Side-chain mutations in a minibinder against an archaeal SET domain methyltransferase

A protein surface rich in lysine and arginine poses a mixed chemical problem: its side chains end in positive charges, but their stems are flexible and hydrophobic, and water competes for every polar contact. The site studied here, on an archaeal SET domain-containing protein-lysine N-methyltransferase, was such a surface. All structures and outcomes below were computed from predicted complexes, not measured.

Target sequence: MSMNVIVKKSGIERKGVFAKKDFKEGEVVIIWKPKKIVSKKERKKLPKDEQNHTAPTGDGRYIVMGVPERYVNHSCNPNTYAKNNSSIALNNIRKGEEITCDYSISGIDDWTMKCLCGSKNCRKKVYGNFFKLPKRLQKKYVPYLKDWFKEKFKNKLKEQK

Starting binder sequence: LEELIEELVGKSREIKEARGEDPDLEEFIDELVIDAIIDRDDLSFEEQVRVQDSVVRRVLSSN

Folding the sequences together gives this model.
């Protein structure tokens, strides 16, 4: 587990990831160490808990998240985004703050979940598909999209303008 | 707090001994510690950090 974050009780879910030190905007907060990479078929054969802790790689496969990244909770007002197998600070993060991300960023899957993040701007429902976000939010998130996502959906992203 | 750390270090060393070079060993130990502190509302943030750091240092960083 990273020496810069701790997993402990969260107000969002049972477990959450918390900063052990201050992070500056753009700093790497968590370096992900995926347990394995699985096909879409193999993903469906995983225990349900494991399936819920996967992320697409853009080539039809999924990484299986390890500790601590699997415990990073969703927030509609996140302080990190995922890129390059890392959680990267969206803004300055203070020691003791919960590390969160917006699960919809670079998402390609047709799932939904009830949002418990408690943010004033809470969307109440989180979509696993980026393009189901309100258009204003999609435009805001373009700089934080994974490179494979930008390339795969470049034409659809141009239509937003 | 040290009694909790010593208990977790002991349990973690038993797991390490039993599993040898299991590629999932670090995750098992991390989860053991997480589960031990998750409902300890009596522990401060700093105390929880000390527990996790102490087990990692003594078990996963030792020879």

The 63-residue binder met the target through its second helix, its third helix and the loop between them. Each mutant was made from the running best, initially the starting design, and compared with it. All mutations were in the binder.

Mutant 1. D39K and D53R replaced a loop aspartate salt-bridged to target R14 and a helix 3 aspartate salt-bridged to target K20. When they were introduced, predicted binding was greatly weakened. The binder could no longer be placed reliably. Both mutations set a positive charge opposite another, so repulsion was the likely cause, although their shares could not be separated.

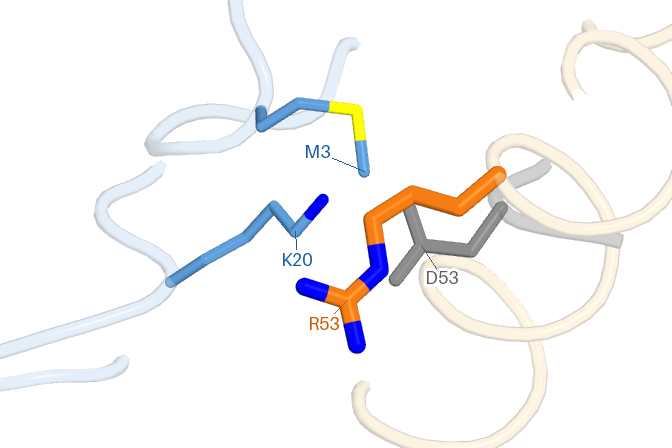
D53R near target M3 and K20, with the mutant laid onto the earlier design's pose; close-ups show the old side chain in gray, the new one in orange and target residues in blue. The close-ups each come from a single predicted structure, whose polar contacts are dashed; the discussion ignores those that don't recur across predictions.

Mutant 2. E27Y changed a helix 2 glutamate that lay against target K35 and V67 and paired with the charge of K35, while D39N changed the partner of target R14. The predicted call was that binding went down. Y27 rested on target K35, V67 and R70, and binder D30, I34 and I37 gained packing. However, N39 held no lasting contact, and binder I38 left target R14. The added packing apparently did not repay the lost charge pairing.

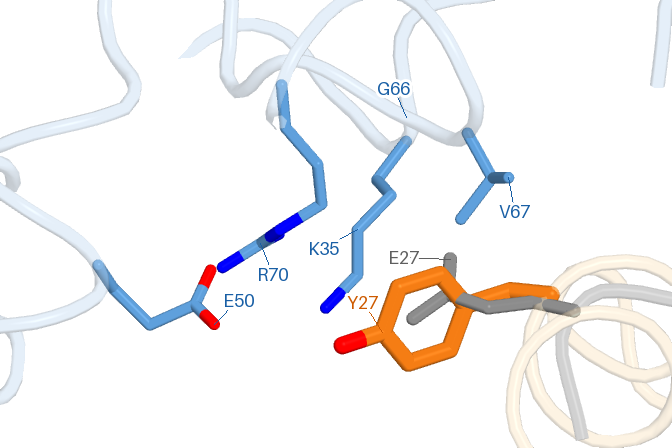
E27Y with target K35, E50, G66, V67 and R70.

Mutant 3. F45S and D53P altered helix 3, where F45 nestled among target I6, K8, K95 and G96, and D53 paired with target K20. Checked in silico, the pair looked like a major downgrade. No dependable binding mode emerged. Serine cannot fill the space of a phenyl ring, and proline both removes the charge and tends to break helices, so either could have been responsible.

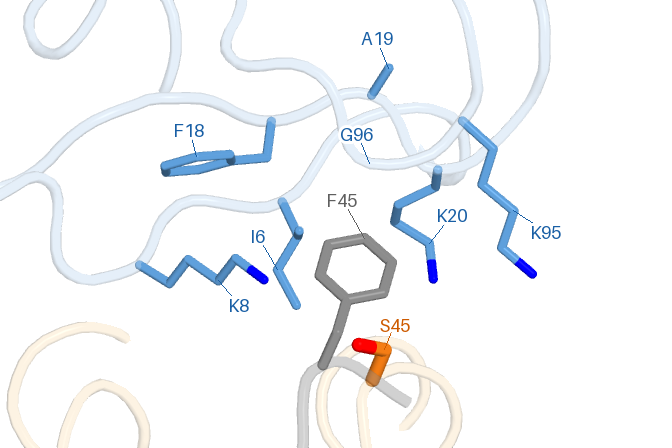
F45S with target I6, K8, F18, A19, K20, K95 and G96.

Mutant 4. V49M replaced a helix 3 valine touching target I6 and K20, and D53Q replaced the neighboring acid paired with K20. With both introduced, modelled binding fell sharply. The complex had no well-defined arrangement. The longer methionine may have crowded the site, while neutral glutamine could not form a salt bridge.

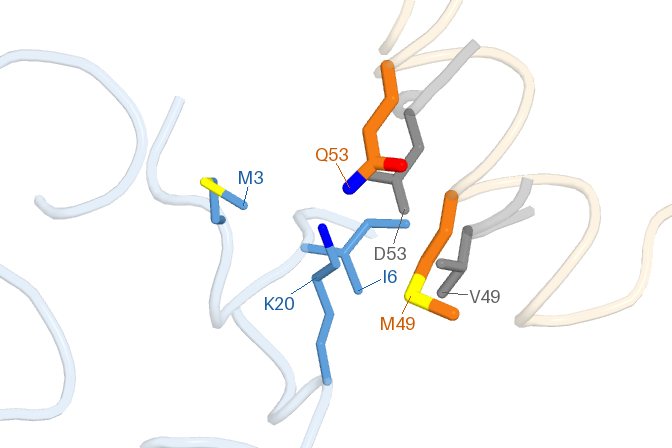
V49M and D53Q with target M3, I6 and K20.

Mutant 5. D39H and D41N replaced loop aspartates that formed salt bridges with target R14 and K9, respectively. Here the computed call was weaker binding. N41 hydrogen-bonded to target K9, but H39 found no stable partner. Binder E31 also lost its salt bridge to target K15, and binder I38 its packing on target R14. Neutralizing the loop probably loosened its hold on this basic stretch.

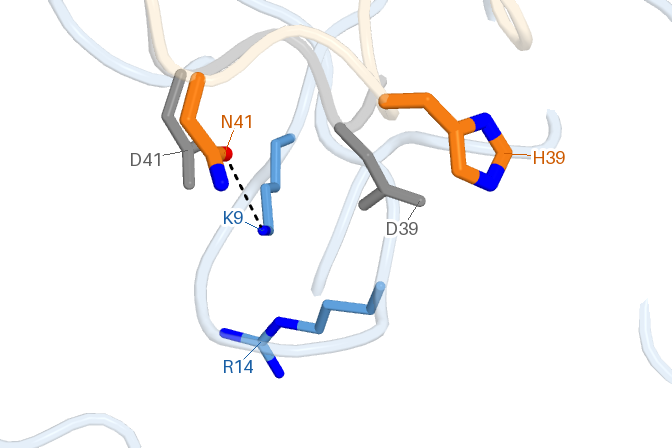
D41N and D39H with target K9 and R14.

Mutant 6. F45Y added a hydroxyl to the ring lying among target I6, K8, K95 and G96. In silico, this looked like a downgrade. Y45 hydrogen-bonded to the backbone of target A19 and still touched K8, but lost I6, K95 and G96. Accommodating the hydroxyl seemingly displaced the ring, and the new bond did not make up for the lost packing.

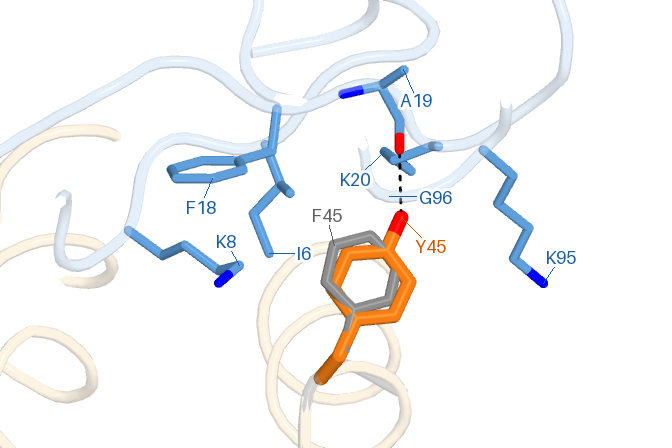
F45Y with target I6, K8, F18, A19, K20, K95 and G96.

Mutant 7. E26I replaced a helix 2 glutamate hydrogen-bonded to the backbone of target M1, and I38P replaced a loop residue lying against target K8, K9, R14 and K15. When these were introduced, expected binding was much weaker. The binder's position became uncertain. Proline would cover less of those long target side chains and constrain the loop, though a contribution from E26I could not be excluded.

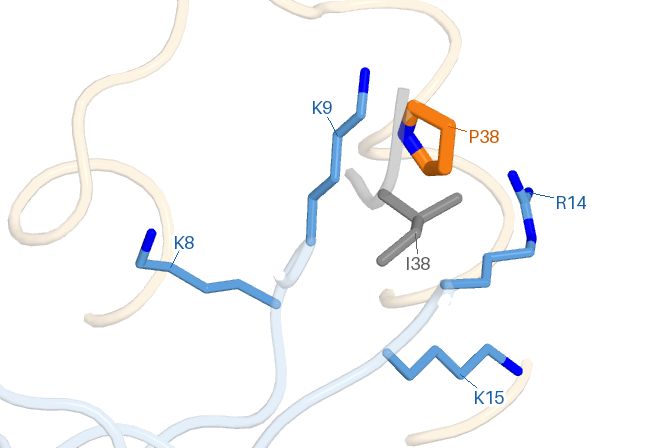
I38P near target K8, K9, R14 and K15, with the mutant laid onto the earlier design's pose.

Mutant 8. E27T shortened the residue that packed against target K35 and V67 and formed a salt bridge with K35. The call for predicted binding was flat. T27 only grazed target V67. The salt bridge thus appeared dispensable, perhaps because water solvates such a pair nearly as well when it is separated.

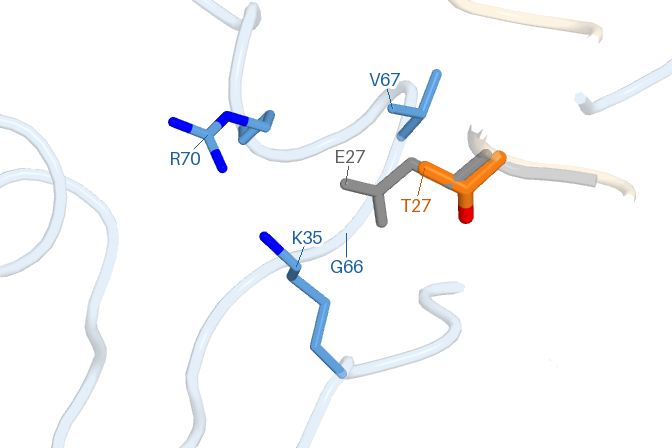
E27T with target K35, G66, V67 and R70.

Mutant 9. D39Q changed the aspartate paired with target R14, and V49Y changed the valine against target I6 and K20. Checked computationally, the mutant looked like a severe downgrade. It adopted no convincing docked arrangement. As in mutant 4, a larger residue at binder position 49 accompanied the loss of an acid, so crowding and lost charge both remained plausible causes.

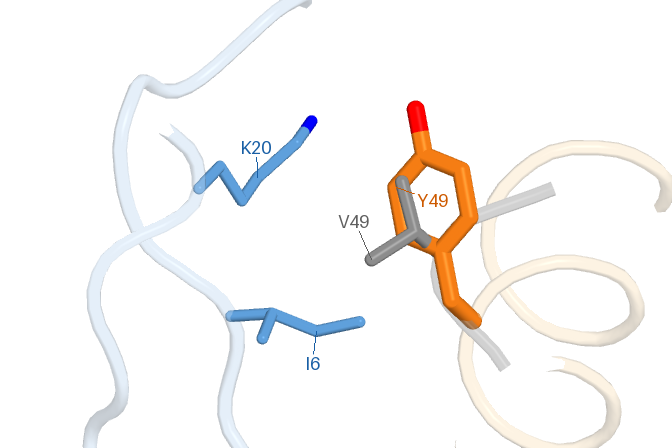
V49Y with target I6 and K20.

Mutant 10. E26K reversed the charge of the residue hydrogen-bonded to the backbone of target M1, and D53E lengthened the partner of target K20. Their introduction left predicted binding essentially unchanged. K26 merely brushed target M1, E53 kept the salt bridge to K20, and binder E27 gained one with target R70. Position 53 seemed to accept either acid, and the hydrogen bond from position 26 appeared inessential.

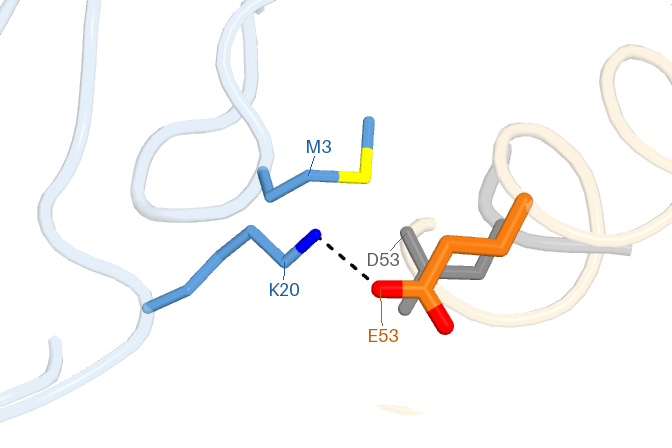
D53E with target M3 and K20.

Mutant 11. D30N and I34D altered helix 2, where D30 touched target M1 and hydrogen-bonded to its backbone, and I34 packed against target M1, V7 and K15. The modelled call was a steep drop in binding. No reliable complex was obtained. Forcing a carboxylate into a largely nonpolar contact was the likelier cause, but D30N was not tested alone.

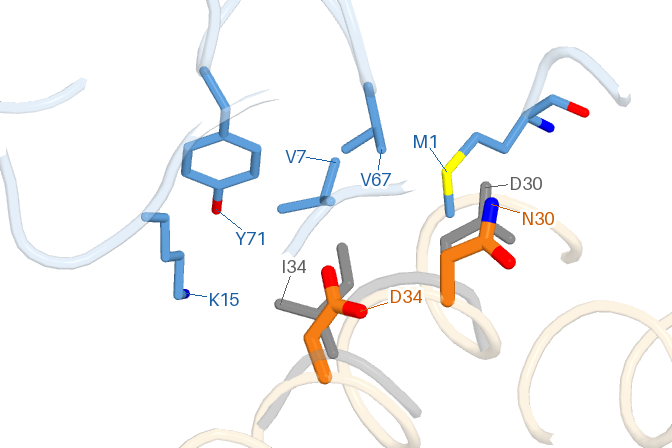
I34D and D30N near target M1, V7, K15, V67 and Y71, with the mutant laid onto the earlier design's pose.

Mutant 12. E27N replaced the glutamate against target K35 and V67, and I38L reshaped the loop residue against target K8, K9, R14 and K15. In silico, this looked like an upgrade, and it became the running best. N27 hydrogen-bonded to the backbone of target V67, while L38 retained K9, R14 and K15. Binder E26 gained a salt bridge to target K33, and binder D30 and I34 gained packing on target V67 and Y71, respectively. Helix 2 may have seated more closely, but neither mutation could be credited alone.

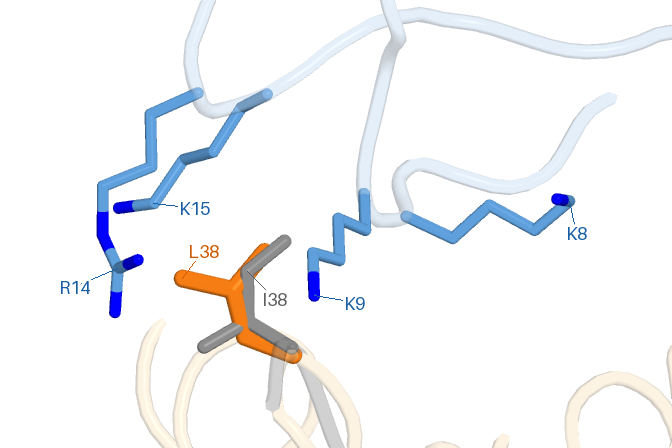
I38L with target K8, K9, R14 and K15.

Mutant 13. N27T replaced the asparagine bonded to the backbone of target V67, and D39E lengthened the partner of target R14. When they were introduced into the new running best, computed binding was weakened. T27 scarcely reached V67, and E39 had no persistent contact. Binder L38 shifted from target K9 to K8, and binder E26 lost target K33. The lost backbone bond may have mattered, and charge alone seemed insufficient to hold R14 from position 39.

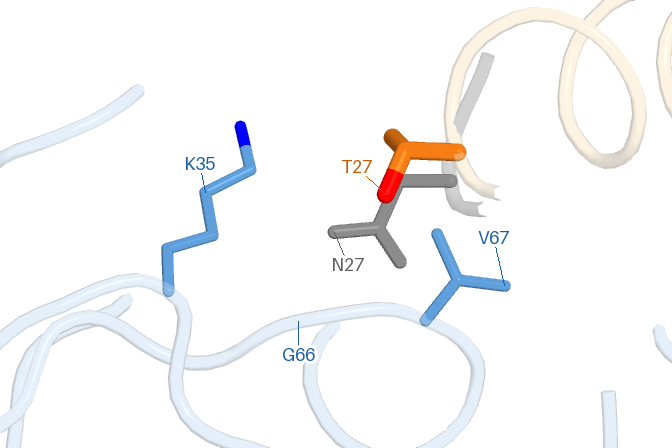
N27T with target K35, G66 and V67.

Mutant 14. L32F enlarged a helix 2 residue that had no sustained contact with the target. The call was that predicted binding went up, and the mutation was carried forward. F32 made no sustained contact either. Elsewhere, binder L38 and Q48 gained packing on target K8, and binder D39 gained a salt bridge to target K9. Binder I34 lost target Y71, and binder Q52 lost target M1 and a hydrogen bond to the backbone of target V5. The effect was presumably indirect, perhaps through the binder's internal packing; the contacts did not settle this.

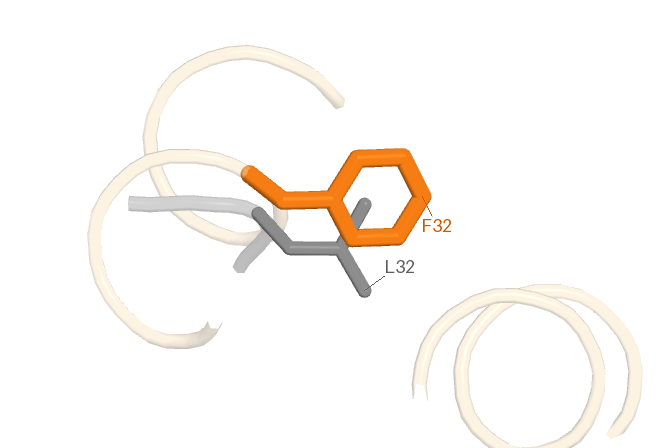
L32F, with no target residue close enough to be drawn.

Mutant 15. D24N neutralized a loop aspartate that only skimmed target K35. Checked in silico, it looked like a wash, and the running best was kept. N24 packed against K35, but this peripheral contact apparently added little.

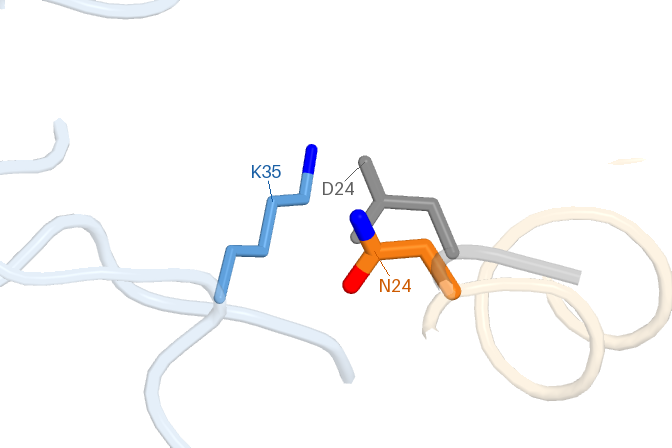
D24N with target K35.

Mutant 16. I34V trimmed the residue against target M1, V7 and K15, and D53S removed the acid paired with target K20. With both introduced, expected binding was weakened. V34 kept V7 and K15 but lost M1, S53 had no regular partner, and binder E31 came away from target V67. Reduced nonpolar contact and the missing salt bridge could each have contributed.

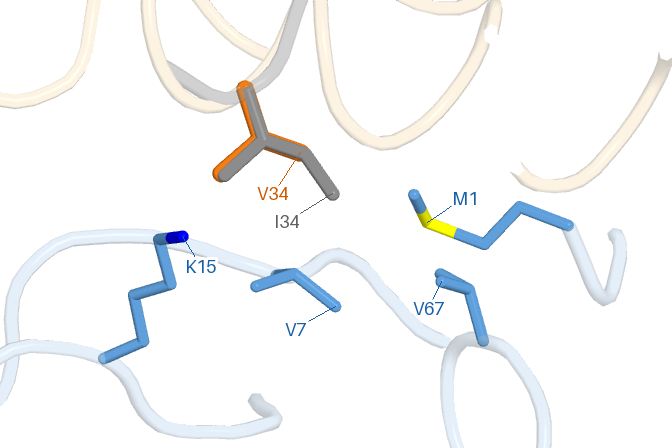
I34V with target M1, V7, K15 and V67.

Mutant 17. R57E reversed a helix 3 charge that had no lasting contact with the target. The computed call was no real change in binding, so it was not adopted. E57 also stayed unengaged, and binder F45 lost its packing on target K95. Extra negative charge seemed of little use without a partner in reach.

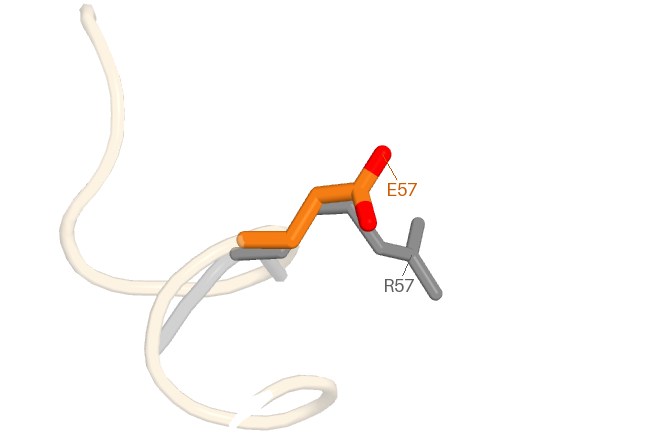
R57E, with no target residue close enough to be drawn.

Mutant 18. E46D shortened the helix 3 acid salt-bridged to target K95. In silico, it looked about even, and the running best stood. D46 preserved the salt bridge, and binder F45 gained packing on target F18 and K20. The flexible lysine could probably reach either acid.

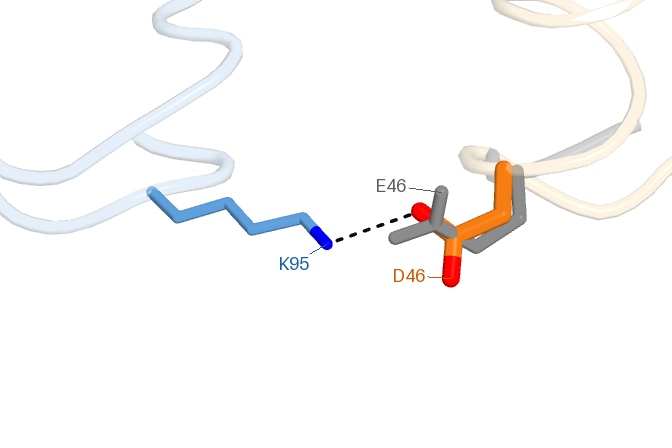
E46D with target K95.

The best design overall was mutant 14, which carried E27N, L32F and I38L. It was predicted to bind far better than the starting design, with a confidently modelled interface.

Final binder sequence: LEELIEELVGKSREIKEARGEDPDLENFIDEFVIDAILDRDDLSFEEQVRVQDSVVRRVLSSN

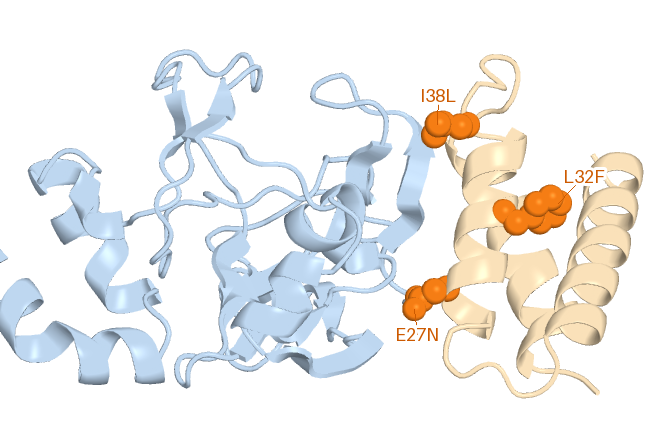
The whole final complex, with the target in pale blue, the binder in pale orange and the side chains that differ from the start as orange spheres.

Overall, the predictions favored closely fitting hydrophobic residues bordered by acids. The binder's nonpolar contacts centered on isoleucine at 34 against target M1, V7 and K15, leucine at 38 against target K8, K9, R14 and K15, phenylalanine at 45 among target I6, K8, K95 and G96, and a compact valine at 49 against target I6 and K20. The favored acids were aspartate at 39 and 41 for target R14 and K9, and either acid at 46 and 53 for target K95 and K20. Binder E31 and D35 paired with target K15 but were never varied. The best design also had asparagine at 27, bonded to the backbone of target V67, and phenylalanine at 32, which appeared to act indirectly.

The predictions argued against replacing D39, even with glutamate, removing the charge at 53, shrinking or charging position 34, enlarging position 49, and placing proline at 38 or 53. Those cautions came from paired mutations and were less certain than the case against tyrosine at 45, which was tested alone.